The starting design was a 125-residue nanobody modelled against a methylated-DNA-(protein)-cysteine S-methyltransferase DNA binding protein from Simiduia. All structures and binding outcomes here were predicted by computer rather than measured.

Target sequence: MKTDDFRDQVLALLHGIPAGRITSYGRLAAQAGHPGRARMVGAMMRNLPKGTRLPWHRVVAANGKPAFPQGSKAWLRQLALLEAEGLSISVAGKVTGEVWWP

Starting design: QVQLQESGGGLVQAGGSLRLSCTTSGFISSILALSWFRQAPGEEREFVGEIFGPGSRTRYADSVKGRFTISRDNAKNTFYLQMNSLKTEDTAVYYCARDVSGFSTSDDESDYDPWGQGTQVTVSS

Structure prediction before any mutation:
């Protein structure tokens, strides 16, 4: 198994997501060469160091919403980070507009 | 490194109001999320509330909801905790702390760096 290769590819892709753009866990996994491994991408994201400068906030669920319970700390924090980059957010917490990357 | 400092604590009668300030050695515009905590003698630190910028989204502990308001003023480089309708059980040392949670959702002390030194609030009956 080439787990280190997949992890390195996901981290490189994560680092490269432009400000003001978003992607999904499934899109990241597919770009890293392993479509269907969205759950592994989610696990890797949960293991990022506290204080990381990697743009984890630019990764949302396929429906355009944070993958956290609505109103939770993480949900609020992710939306704040996205708004700080100029993204439009619906009342339900969905990122709107032509912002999907790549 | 970023440093935080609270001020504005003091003695106040129950039913009164008090506003705490939290200032930083850097610019508060670089602090996306700031929490207030409090600690009464013999108790563990207790979450009070948090503000997330730039949209100023907030969350509060149930015990203070409706009475406390967190705000930020970038021009004054300051976060505020406005405390209204104070009760004797609000007596505590109040801390501000920068939320550095990544993807993790835990609320333990390791989610926050740095912490201020604290300011005492005493509510008399």

With residues numbered sequentially along each chain, the binder's CDR1 and CDR2 loops lay against the target helix running from K73 to A84. CDR3 placed F103 among target Y25, M45, R46, W56 and F68, while its aspartates paired with target K50 and K73. Each round altered the working design, the best one found up to that point.

Round 1 made the change F52Y in CDR2, where the phenylalanine rested on target K73, L76 and R77. Predicted affinity hardly moved, and F52 stayed. The tyrosine still met L76 and R77, suggesting that the hydroxyl added little to the ring.

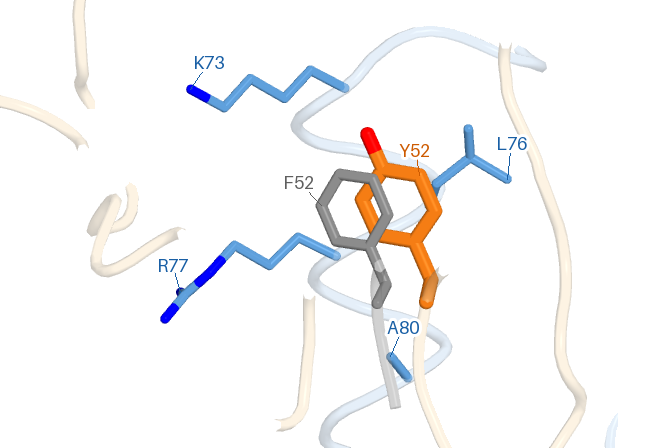
F52Y is shown with the old side chain gray, the new one orange, and target K73, L76, R77 and A80 blue. In every panel, a dashed line is a polar contact in that particular model; the text follows the consensus of the predictions, so the two can differ.

In round 2, S101W replaced a CDR3 serine that hydrogen-bonded to target K73 and made a backbone hydrogen bond to R77. The variant came out level in the prediction and was not kept. Tryptophan lay against target R77 and L81 and bonded backbone to backbone with G51, perhaps just compensating for the lost bonds.

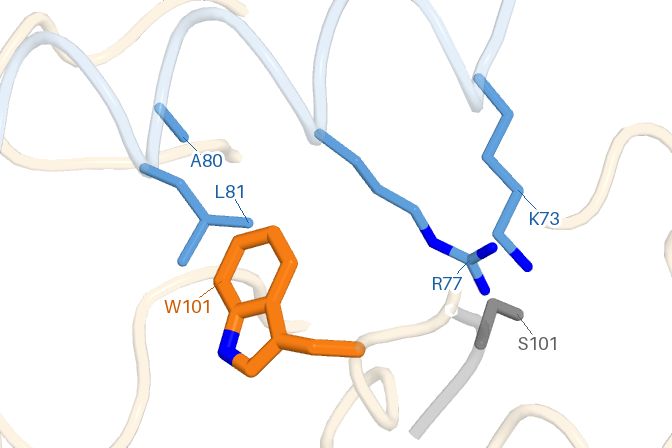
S101W is shown with target K73, R77, A80 and L81.

Round 3 tried D99Y, at a CDR3 aspartate salt-bridged to target K73. The variant was predicted to bind more weakly. Tyrosine leaned on target R77, and although new bonds to R77 appeared, binder S101 and D111 lost theirs to K73. The aspartate probably helped organize this polar network.

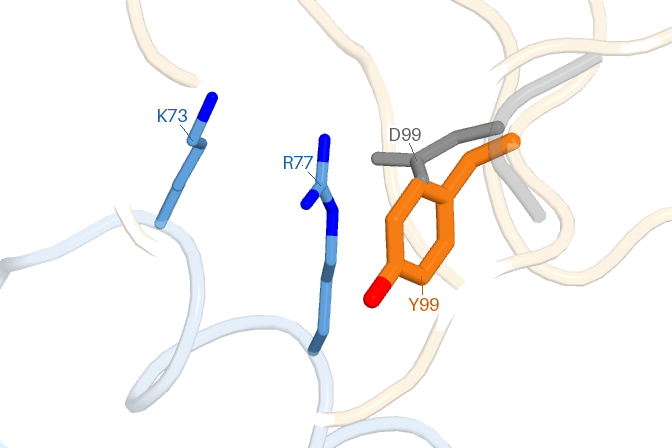
D99Y is shown beside target K73 and R77.

Round 4 exchanged the same K73-paired aspartate for its amide, D99N. Predicted affinity decreased sharply, and the binder could not be placed reliably. Since asparagine is nearly the same size, the missing charge was the likely cause.

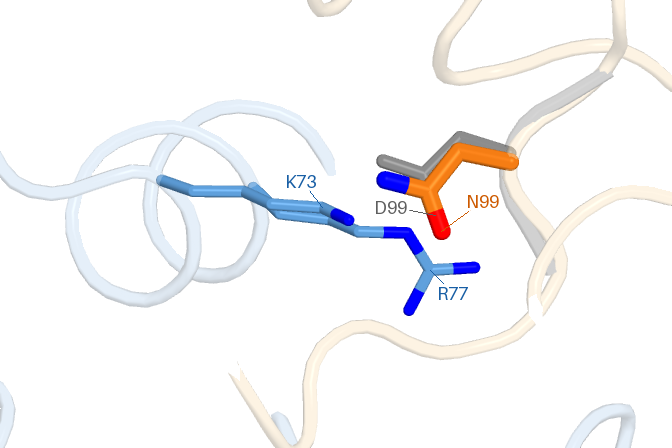
D99N is overlaid on the earlier pose, with target K73 and R77.

Round 5 introduced T105W in CDR3, where threonine touched target F68. This variant came out ahead in the prediction and became the working design. Tryptophan kept F68 and also reached target R46, plausibly burying more surface than the small threonine could.

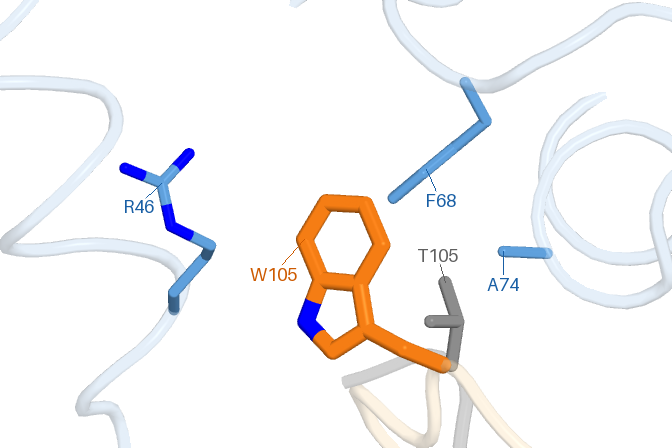
T105W appears with target R46, F68 and A74.

Round 6 combined R59Y and D99E. In CDR2, R59 lay along target L76 and the like-charged K73, while D99 now paired with both K73 and R77. Predicted affinity decreased. Tyrosine preserved the packing, but glutamate paired only with R77, and binder S101 lost its hydrogen bonds to the target. The longer acid may have disturbed the network, though neither change was tested alone.

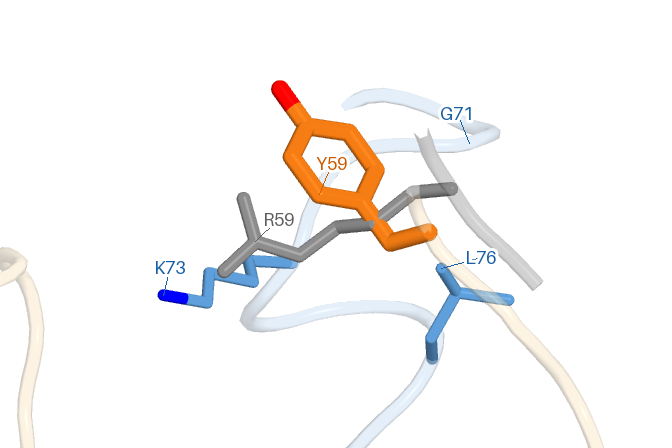
R59Y appears with target G71, K73 and L76.

In round 7, R59E reversed the charge of the arginine lying against target K73 and L76. The variant fell far behind in the prediction. Glutamate only grazed L76, the binder shifted, and its F52 left K73 and L76. The arginine's packing apparently mattered more than any repulsion from the lysine.

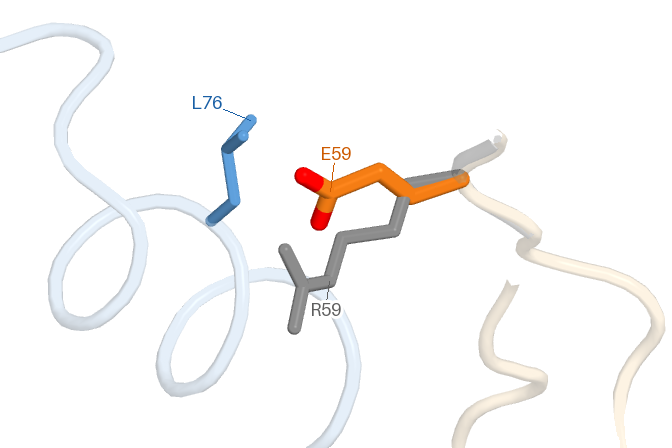
R59E is shown near target L76, with the old binder overlaid on the new pose.

Round 8 applied D99Y with W105 present, removing an aspartate that bridged target K73 and R77. Binding was predicted to be much weaker, and no dependable pose emerged. This again suggested a need for an acid between those two positive side chains.

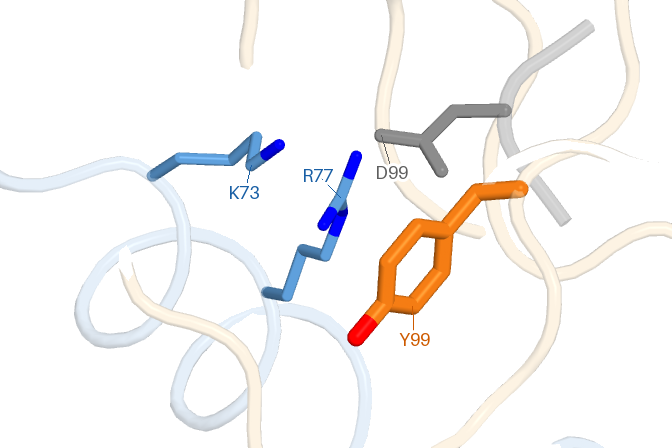
D99Y is drawn with target K73 and R77.

Round 9 paired F52T with S104T. F52 covered target K73, L76 and R77, whereas S104 in CDR3 only brushed A74. Predicted affinity dropped steeply, leaving the binder's placement uncertain. Loss of the ring was a plausible cause, given that tyrosine had been tolerated, but S104T could have contributed.

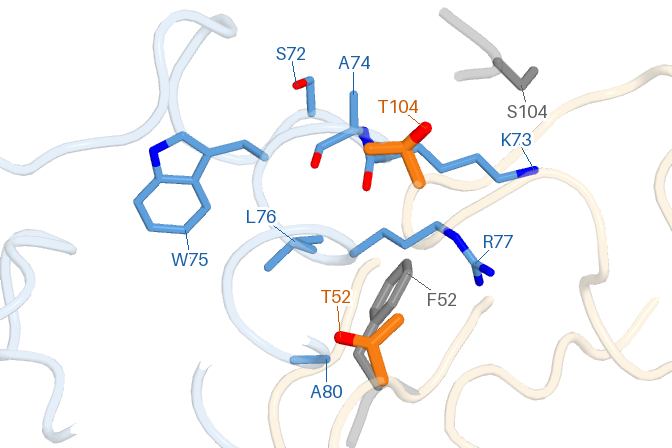
F52T and S104T are overlaid on the earlier pose, with target S72 through R77 and A80.

Round 10 made G55S, at a CDR2 glycine that scarcely reached target E83. The variant was predicted to bind more tightly, and S55 joined W105 in the working design. The serine hydrogen-bonded to E83, probably helping by offering the carboxylate a hydroxyl donor.

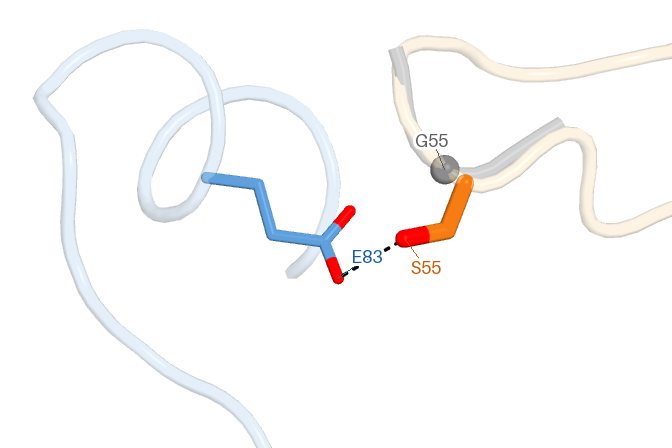
G55S is shown beside target E83.

Round 11 tested R59E on this background, where the arginine still lay on target K73 and L76. Predicted affinity decreased greatly. Glutamate made little contact with either, and a new salt bridge from binder E50 to target K73 apparently could not make up for the lost packing.

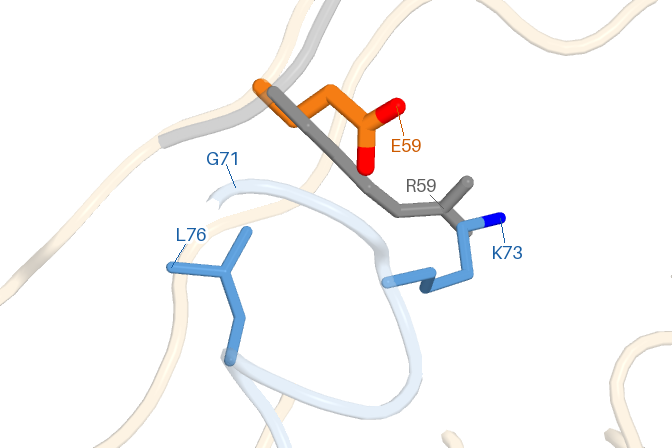
R59E is drawn with target G71, K73 and L76.

In round 12, L32W enlarged a CDR1 leucine seated against target R77, A80 and L81. The prediction put this variant far behind. Of those partners, tryptophan retained only L81, suggesting that its broad, rigid ring fitted this helix face poorly.

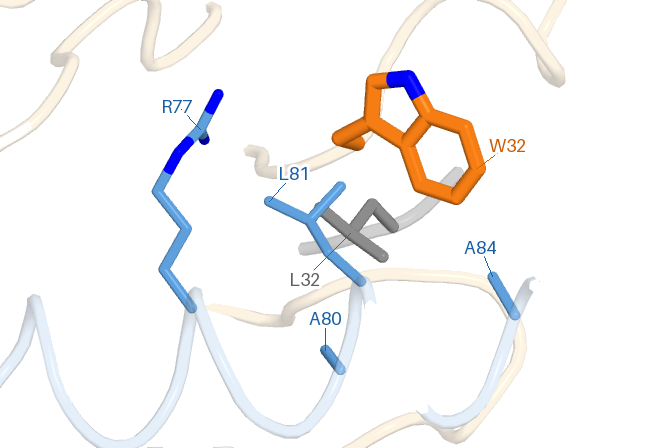
L32W appears with target R77, A80, L81 and A84.

Round 13 joined R59P to G102L. R59 contacted target K73 and L76, and G102 in CDR3 lightly touched W56 and R77. The pair was predicted to bind far more weakly, with no trustworthy pose to inspect. Proline may have cost the arginine's packing and strained the backbone, but the two changes were not separated.

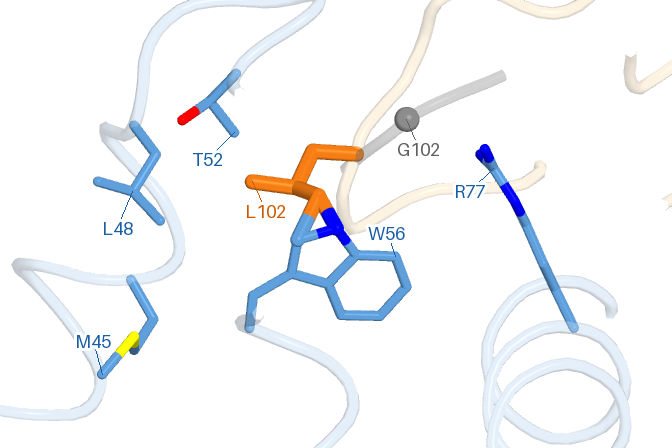
G102L is shown with target M45, L48, T52, W56 and R77.

Round 14 tried W105L, at a tryptophan that by then rested on target F68 and A74. Predicted affinity was essentially unchanged, and W105 remained. Leucine kept only A74, so a sizeable hydrophobic side chain seemed sufficient here, even without the F68 contact.

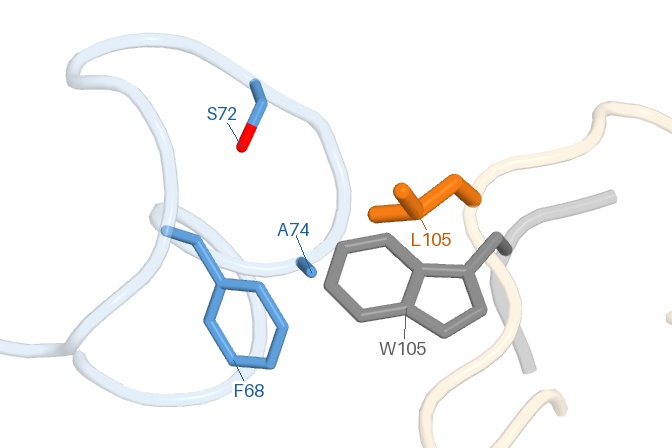
W105L is drawn with target F68, S72 and A74.

Round 15 combined R59W and V100D, replacing the arginine on target K73 and L76 and a CDR3 valine at the fringe of R77. The variant came out far behind in the prediction. Tryptophan held only L76, the new aspartate found no stable partner, and binder D99 lost its bridge to K73. Either change could have unsettled the contacts around that lysine.

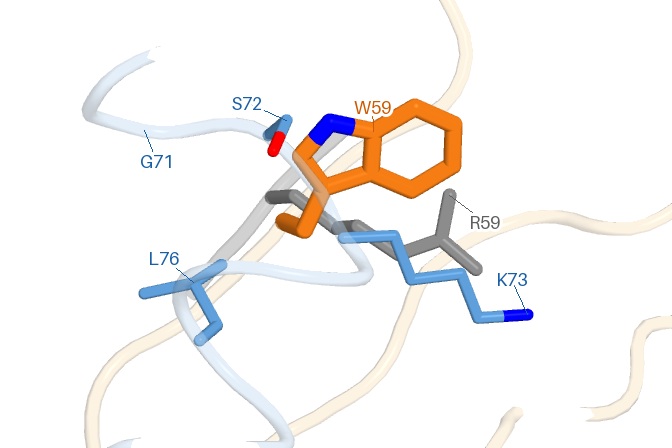
R59W appears with target G71, S72, K73 and L76.

Round 16 made S101F and G102L together. S101 hydrogen-bonded to target K73 and R77, while G102 only skimmed W56 and R77. Predicted affinity increased, and both changes were carried forward. F101 covered target R77, A80 and L81, while L102 lay against K50 and G51 and made a backbone hydrogen bond to R77. The added packing probably outweighed the bonds to K73 lost from binder positions 99 and 101, although neither change could be credited alone.

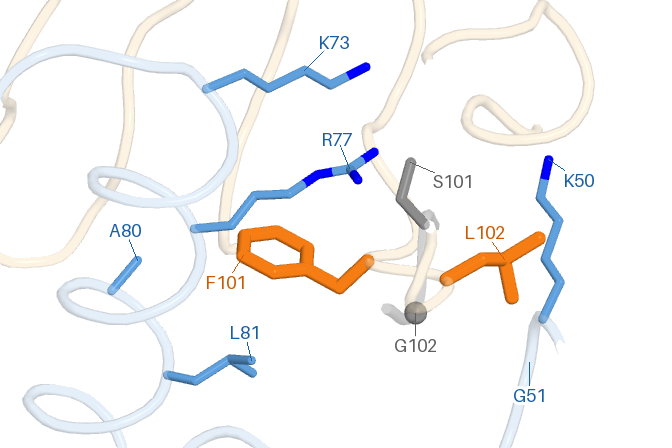
S101F and G102L are shown with target K50, G51, K73, R77, A80 and L81.

In round 17, L32V shortened the leucine, which now sat on target A84. The variant was predicted to bind much more weakly. Valine made only glancing contact with target L81, and binder F101 and L102 lost some of their contacts. With tryptophan also disfavored, the site seemed to suit leucine's particular reach and shape.

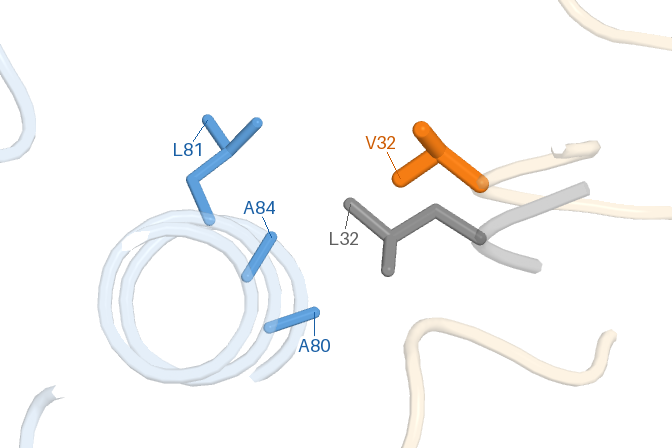
L32V is drawn with target A80, L81 and A84.

The best design overall was therefore that of round 16, carrying G55S, S101F, G102L and T105W. It was predicted to bind far more tightly than the starting design, and its interface was modelled with confidence.

Final design: QVQLQESGGGLVQAGGSLRLSCTTSGFISSILALSWFRQAPGEEREFVGEIFGPSSRTRYADSVKGRFTISRDNAKNTFYLQMNSLKTEDTAVYYCARDVFLFSWSDDESDYDPWGQGTQVTVSS

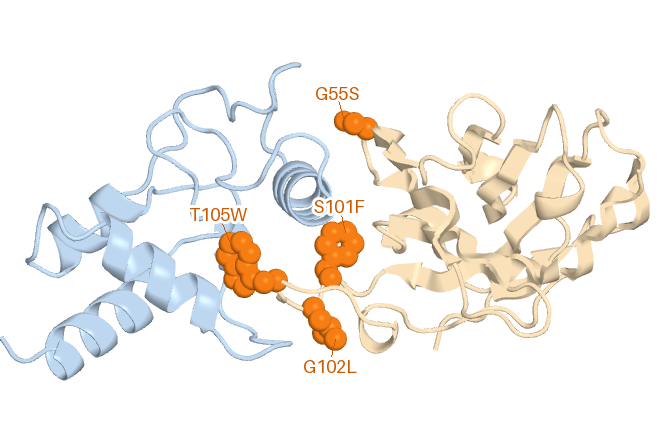
The final complex is shown with the target pale blue, the binder pale orange, and side chains that differ from the start as orange spheres.

Taken together, the predictions favored a binder that combined fitted hydrophobic packing with acids facing target K50, K73 and R77. Those acids were binder D99, D107, D108 and D111, of which only D99 was varied. Along the target helix, the preferred binder residues were leucine at 32, an aromatic ring at 52, serine at 55 to bond with E83, and arginine at 59 to lie across K73 and L76. In CDR3, the predictions favored F101 and L102 as a pair and a large hydrophobic residue at 105, flanking the unaltered F103 against target M45, R46 and W56. They argued against neutralizing D99, making L32 larger or smaller, or replacing R59 merely because it sat beside a like charge.